# Side-chain swaps in a nanobody against a Nitrospira DUF2513 protein

The surface covered by this nanobody spanned helices and strands of its target, a DUF2513 domain-containing protein from Nitrospira. It presented aromatic and aliphatic side chains interspersed with acidic ones. All structures and effects on binding described here were computed, not measured.

Target sequence: MTMSIAIDRAHIQRVLTALRERGTRCPLESIEGLCSDLTTDQIFLAVDYLTRKGQVCLTLDTDRNYWVQA

Starting nanobody: EVQLVESGGGLVKPGGSLRLSCAASGFTSDIYQMAWFRQAPGKEREFVSAILVGGSTYYADSVKGRFTISRDNAKNSLYLQMNSLRAEDTAVYYCAANVDLSGLGTFDYWGQGTLVTVSS

Modelled complex:
Amino acid sequence: MTMSIAIDRAHIQRVLTALRERGTRCPLESIEGLCSDLTTDQIFLAVDYLTRKGQVCLTLDTDRNYWVQA
Amino acid sequence: EVQLVESGGGLVKPGGSLRLSCAASGFTSDIYQMAWFRQAPGKEREFVSAILVGGSTYYADSVKGRFTISRDNAKNSLYLQMNSLRAEDTAVYYCAANVDLSGLGTFDYWGQGTLVTVSS
């Protein structure tokens, strides 16, 4: 069962823009520094949306670190 | 057979505390993300908190500083410590789990929920 979750499109676009400007993969945790105007939950939900839409790539390395790249 | 079973809900006065538990069983692969969601009557289900396999935690702004998520990977158990409860925290709380990387919050497995009522 997939639950419907409200999310602000402005937050989605803010995160996508930051990841595109970076141009390389970054640790999921570091996005807070890229988007200091957003809360951690706003970033979490934006990355989830972007991954589901195929606009960013989410990967997990062997040390259990999550990486995101636009 | 995969199951998520929540427990620990109940009636509590404002300012009180509750600890929710979620027992996961029947999973044959690692669980990547676990999370708590809640749904109040007449409202959309909303994100409460998540914990990733690497230990990183995420909280909705409305619960940050009051709620603490934790997980015991050896027992496949998820916990939510809820302090300084308010009437607006009244909801059915759901445990959720994800076994792939198609998204951070794309949860295919859900519990049946446990009711938390905060009322004076």

Residues are numbered sequentially along each chain, without an antibody numbering scheme. In the starting model, the binder's CDR2 loop reached target Glu29, Thr40, Phe44 and Tyr66, while CDR3 lay across Phe44, Asp48 and the strands. Each round made two swaps in the parent sequence, meaning the best design up to that point.

1. Given Y58F/L101V, the model expected improved binding. At CDR2 position 58, phenylalanine kept tyrosine's contacts with target Leu28, Thr40 and Phe44 and added Glu29, suggesting that the hydroxyl was dispensable. In CDR3, Val101 still rested on target Leu60, gave up leucine's packing against Thr59 and Tyr66, and formed a backbone hydrogen bond to Tyr66. Both swaps were carried forward, their separate contributions unknown.

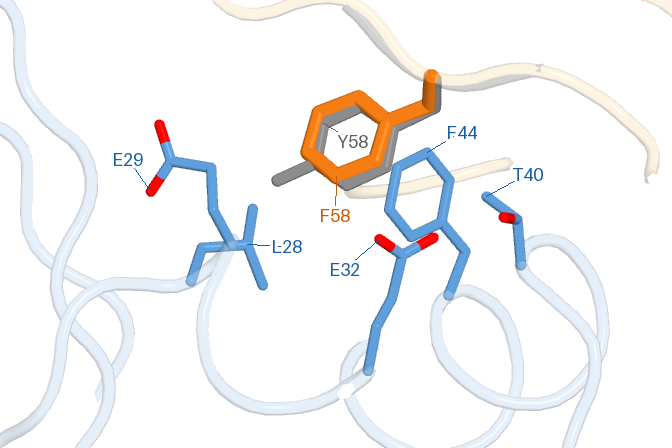
Y58F near target Leu28, Glu29, Thr40 and Phe44, with the old binder laid onto the new pose, the old side chain gray, the new one orange and target residues blue. In every panel, a dashed line is a polar contact in that particular model; only those that persist from model to model count as bonds in the text.

2. The S56N/L104H variant was expected to bind far more weakly than the parent sequence. Binder Ser56 had hydrogen-bonded to target Glu29, and Leu104 of CDR3 had nestled against target Leu28, Phe44 and Val47. The variant could not be placed reliably, but a polar imidazole plausibly suited that hydrophobic patch poorly.

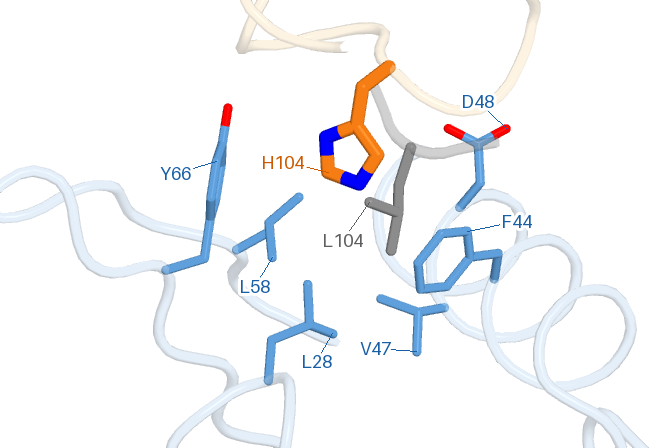
L104H overlaid on the parent pose, near target Leu28, Phe44 and Val47.

3. The prediction for L104R/G105P was a large loss in affinity. No dependable complex emerged. Arginine would have brought a charge to the nonpolar patch under binder Leu104, while proline would have constrained the loop where Gly105 had only grazed the target. Either could have been responsible.

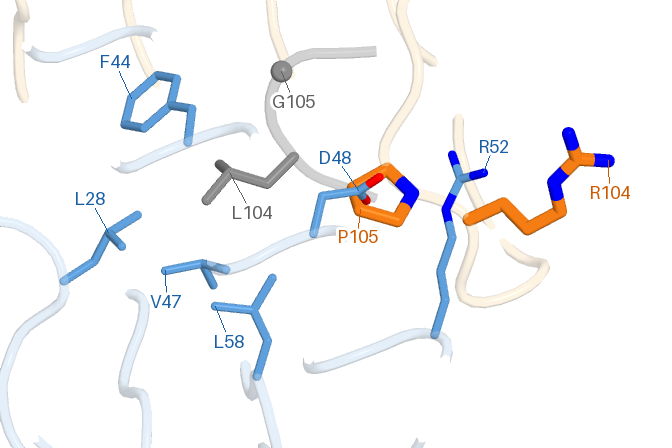
L104R/G105P overlaid on the parent pose, beside target Phe44, Asp48 and Arg52.

4. In the Y32M/L104K variant, the modelled association was much weaker than in the parent sequence. The swaps removed a CDR1 ring that had leaned on target Leu60 and again put a charge at binder position 104. The binding geometry was uncertain, although the cost of burying lysine offered a likely explanation.

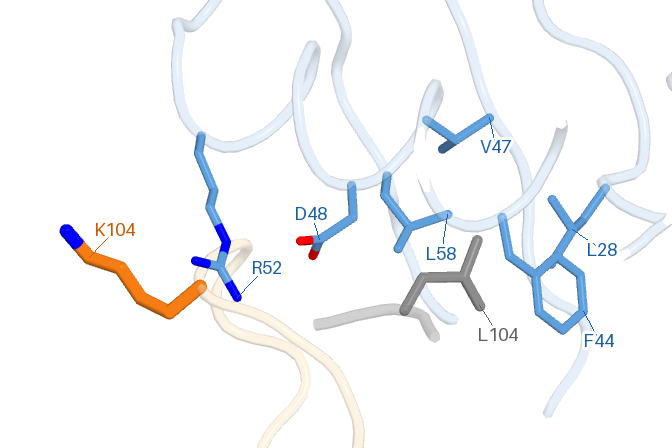
L104K overlaid on the parent pose, near target Leu28, Phe44 and Asp48.

5. The L52Y/L104M mutant was predicted to bind less avidly than the parent sequence. Binder Tyr52 retained contact with target Tyr66 and added Leu28. Binder Met104 covered the same patch as leucine but lacked its backbone hydrogen bond to target Asp48. That loss may have outweighed the new packing, though several neighboring contacts also changed.

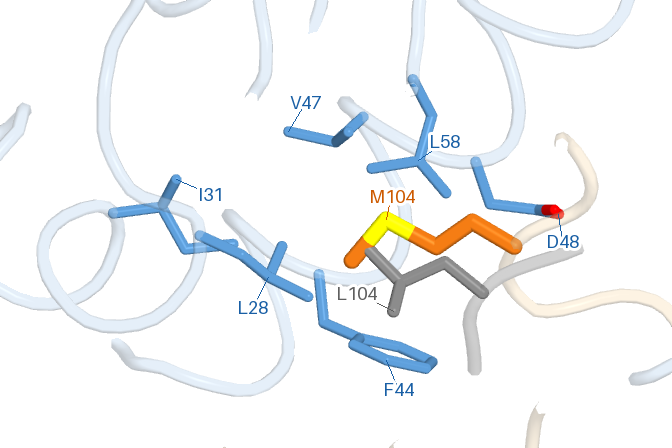
L104M among target Leu28, Phe44, Val47 and Asp48.

6. Given F58H/L104T, the model expected greatly diminished binding. Binder Phe58 and Leu104 had both pressed against target Leu28 and Phe44, and their replacements were smaller and more polar. Poorer hydrophobic coverage was a reasonable inference, with no trustworthy structure to confirm it.

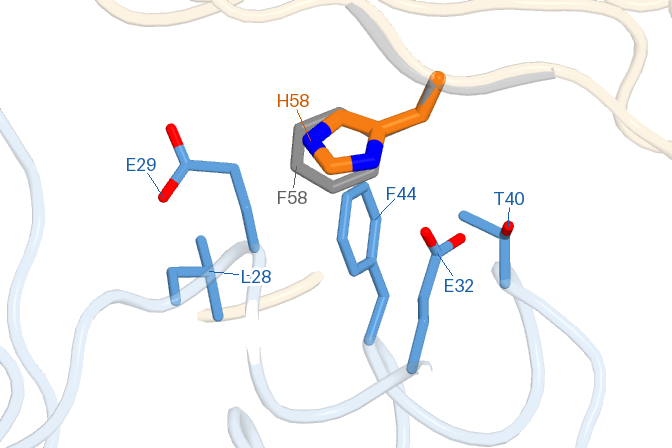
F58H overlaid on the parent pose, near target Leu28, Thr40 and Phe44.

7. The L52V/Y59T variant was expected to bind more weakly than the parent sequence. Binder Val52 still met target Tyr66, and binder Thr59 remained peripheral, brushing target Asp41 as well as Thr40. The contacts did not explain the decline.

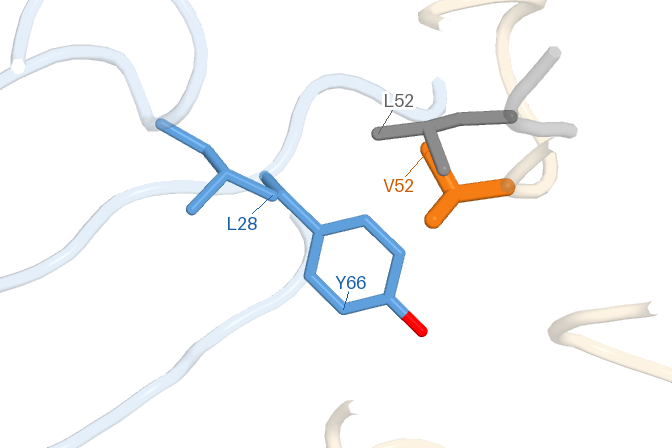
L52V beside target Leu28 and Tyr66.

8. For L52I/Y59H, the computed outcome was a large drop in affinity. Binder Leu52 had rested on target Tyr66, whereas binder Tyr59 had scarcely reached Thr40 on the target. The variant found no convincing placement. Like round 7, this one combined a β-branched residue at 52 with removal of Tyr59, so the two possible causes stayed entangled.

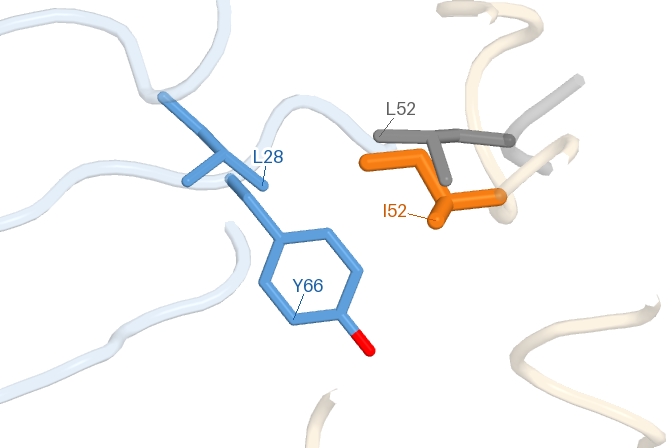
L52I with target Leu28 and Tyr66.

9. In the S56Y/G105N variant, predicted binding was weaker than in the parent sequence. Binder Tyr56 hydrogen-bonded to target Glu32 where serine had bonded to Glu29. Binder Asn105 gained packing against target Phe44 and Asp48, with a backbone hydrogen bond to the latter. However, the nanobody shifted and its Val101 lost the backbone bond to target Tyr66, so the local gains perhaps came at the expense of overall fit.

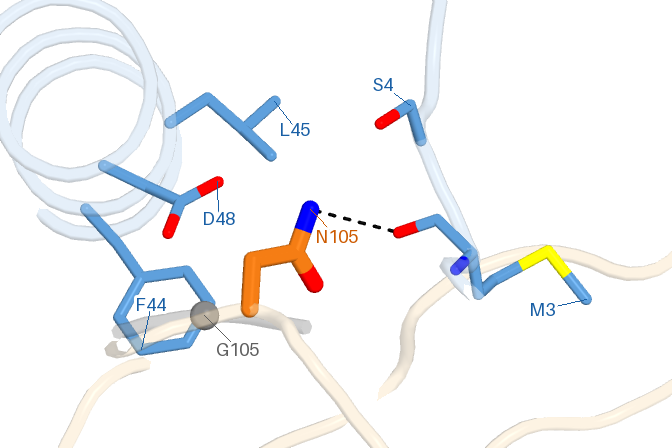
G105N near target Phe44, Leu45 and Asp48.

10. The S56R/L104P mutant was predicted to bind far less avidly than the parent sequence. Its orientation on the target was unresolved. Binder Arg56 might have complemented target Glu29, but proline at binder position 104 lacked both leucine's reach and a backbone NH, making it the likelier liability.

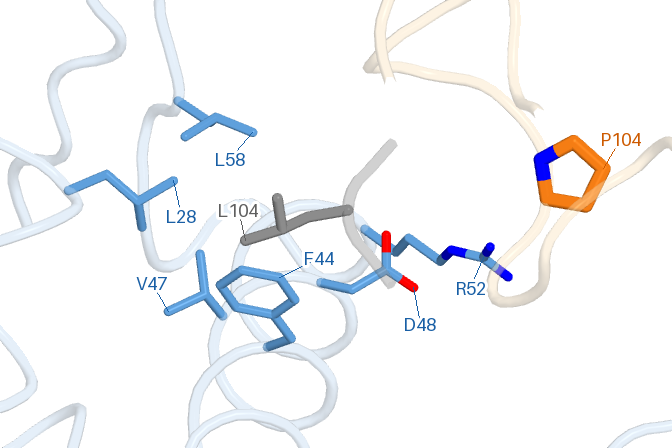
L104P overlaid on the parent pose, beside target Phe44, Val47 and Asp48.

11. Given V53G/G105L, the model expected sharply diminished binding. Glycine removed the CDR2 side chain that had touched target Leu60 and Arg64, while leucine added bulk to CDR3 near target Phe44 and Leu45. Without a reliable complex, lost packing could not be distinguished from a poor fit of the leucine.

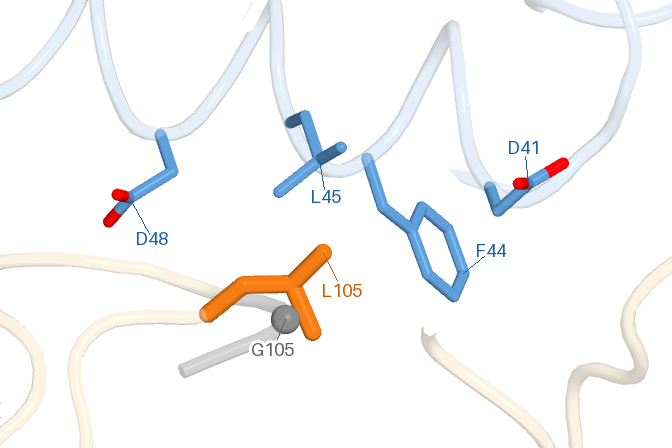
G105L near target Asp41, Phe44, Leu45 and Asp48.

12. The S56N/T106Y variant was expected to bind much more weakly than the parent sequence. Binder Ser56 and Thr106 had hydrogen-bonded to target Glu29 and Arg52, respectively. Larger side chains may have disrupted those bonds, but the model settled on no clear arrangement.

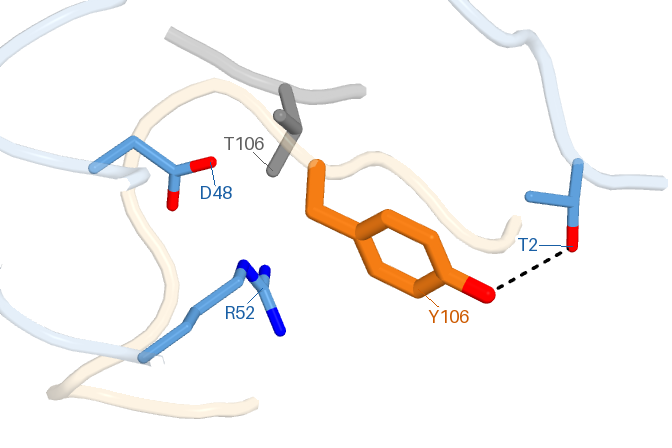
T106Y beside target Thr2, Asp48 and Arg52.

13. The prediction for S56K/S102R was a gain in affinity. Binder Lys56 replaced serine's hydrogen bond to target Glu29 with a salt bridge, and binder Phe58 picked up target Glu32. Arg102 in CDR3, like the serine before it, only skimmed the target. Charge pairing was the most apparent explanation, although it was not tested alone. Both swaps entered the parent sequence.

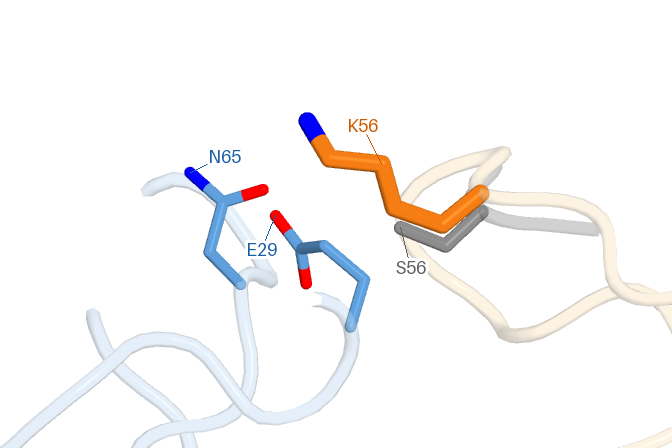
S56K with target Glu29 and Asn65.

14. In the F58Q/G105S variant, the modelled association was far weaker than in the parent sequence. Binder Phe58 had spread across target Glu29, Glu32, Thr40 and Phe44, a surface that flexible, polar glutamine probably covered poorly. No credible binding mode was found, and a contribution from binder Ser105 could not be excluded.

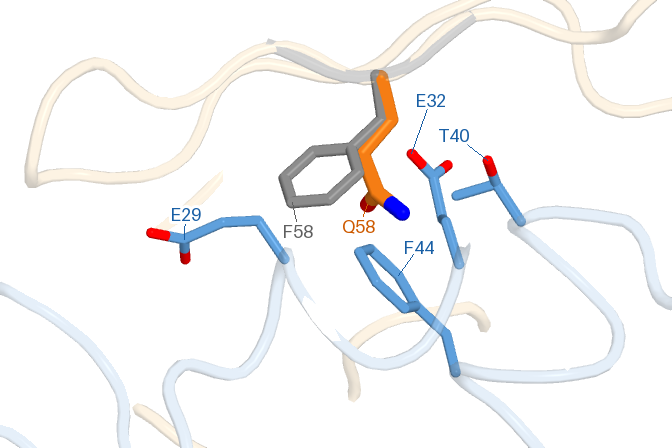
F58Q overlaid on the parent pose, near target Glu29, Glu32, Thr40 and Phe44.

15. The V53R/G105W mutant was predicted to bind much less avidly than the parent sequence. Arginine would have placed a positive charge where binder Val53 had met target Leu60 and Arg64, and tryptophan may have been too large for the space beside target Phe44 and Leu45. Both ideas remained tentative because the variant could not be positioned with confidence.

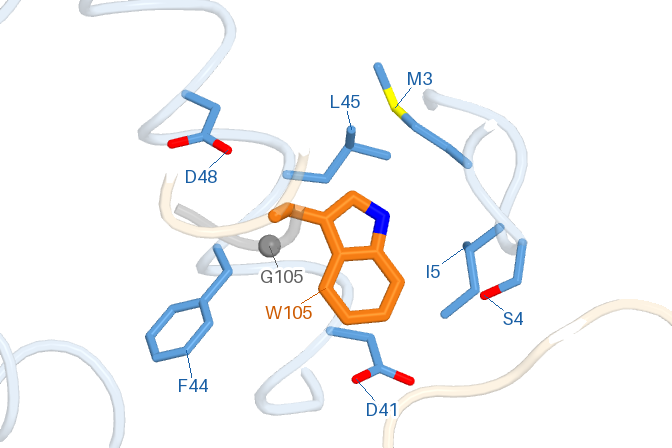
G105W among target Ile5, Asp41, Phe44 and Leu45.

16. Given V99T/G105I, the model expected improved binding. Where glycine had made little contact, binder Ile105 packed against target Ile5, Asp41, Phe44 and Leu45 and formed a backbone hydrogen bond to Asp48. Target Tyr66 gained a hydrogen bond from binder Gln33 and lost the one from Val101. Binder position 99 made no lasting contact before or after, so isoleucine's packing seemed the likelier cause, though threonine could have influenced the loop. Both swaps were retained.

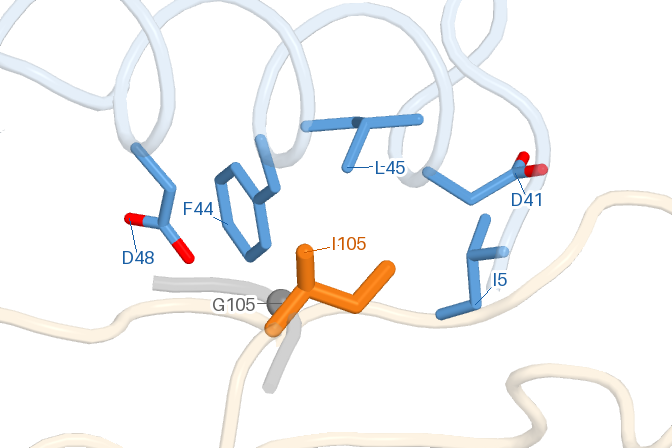
G105I among target Ile5, Asp41, Phe44, Leu45 and Asp48.

17. The Y32F/R102P variant was expected to bind far more weakly than the parent sequence. Binder Phe32 did not maintain tyrosine's contact with target Leu60, and its neighbor Gln33 stopped packing against target Tyr66. Binder Pro102 touched target Thr51, as arginine had in this parent, but may have strained CDR3. The contact changes were modest for so large a decline.

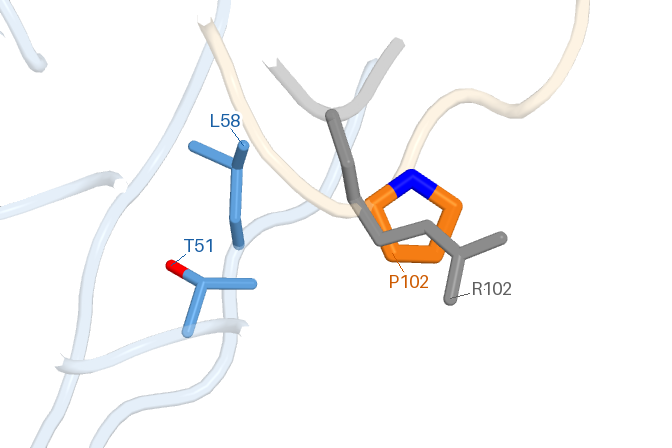
R102P beside target Thr51 and Leu58.

18. For L104F/T106N, the computed outcome was a gain in affinity. Binder Phe104 kept leucine's contacts with target Leu28, Phe44, Val47 and Leu58, preserved the backbone bond to Asp48, and also reached Tyr66. Binder Asn106, like threonine, bonded to target Asp48 through both backbone and side chain. The ring plausibly filled the hydrophobic patch more completely, although neither swap was isolated. The pair was carried forward.

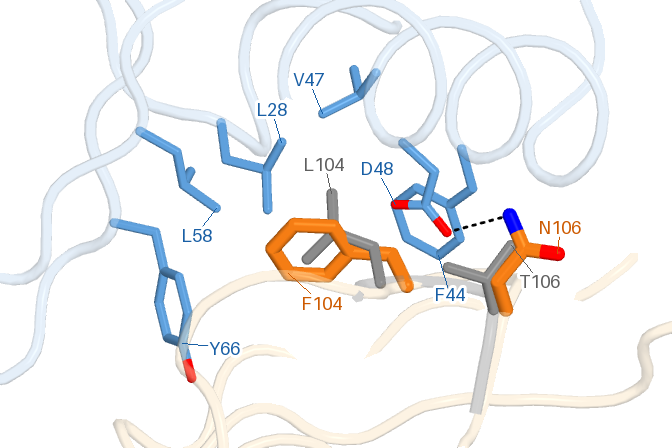
L104F/T106N with target Leu28, Phe44, Asp48 and Tyr66.

19. In the F58Y/V101K variant, predicted binding was much weaker than in the parent sequence. Binder Tyr58 held on to target Thr40 and Phe44 but lost Glu29 and Glu32. Binder Lys101 stayed on target Leu60 and gained a backbone bond to Tyr66, while binder Asn106 lost its side-chain bond to target Asp48. The restored hydroxyl, a charge beside a nonpolar residue, or both may have been at fault.

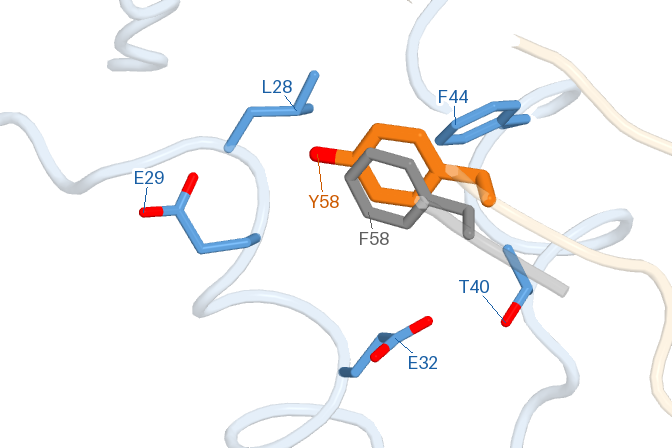
F58Y near target Glu29, Glu32, Thr40 and Phe44.

The best design overall came from round 18. It carried S56K/Y58F/V99T/L101V/S102R/L104F/G105I/T106N, had a confidently modelled interface, and was predicted to bind far better than the starting nanobody.

Final sequence: EVQLVESGGGLVKPGGSLRLSCAASGFTSDIYQMAWFRQAPGKEREFVSAILVGGKTFYADSVKGRFTISRDNAKNSLYLQMNSLRAEDTAVYYCAANTDVRGFINFDYWGQGTLVTVSS

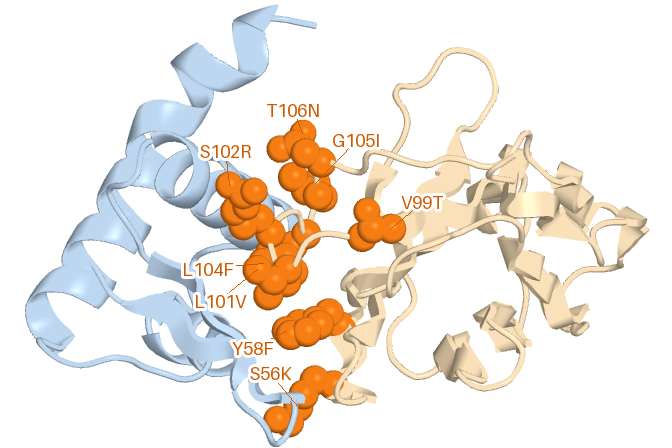
The whole final complex, with the target pale blue, the binder pale orange and side chains that differ from the start as orange spheres.

The predictions favored a binder that covered the region around target Phe44 with hydrophobic side chains. Phenylalanine at binder position 104 spanned the patch from target Leu28 to Tyr66, isoleucine at 105 extended the coverage to target Leu45, and binder Phe58 and framework Phe47 met target Thr40 and Phe44. The preferred polar contacts were lysine at binder position 56 opposite target Glu29, and hydrogen bonds to target Asp48 from the backbone of binder residues 104 to 106 and a small polar side chain at 106. On the strands, binder Tyr32, Gln33, Leu52, Val53 and Val101 together covered target Leu60 and Tyr66.

The predictions disfavored variants with charged or polar residues at binder position 104, polar replacements for Phe58, or proline at 102, 104 or 105. Hydrophobicity alone did not ensure a gain, since variants with methionine at 104, or leucine or tryptophan at 105, also fell behind. Because every swap was made alongside another, these preferences remained inferences, best supported where several rounds agreed.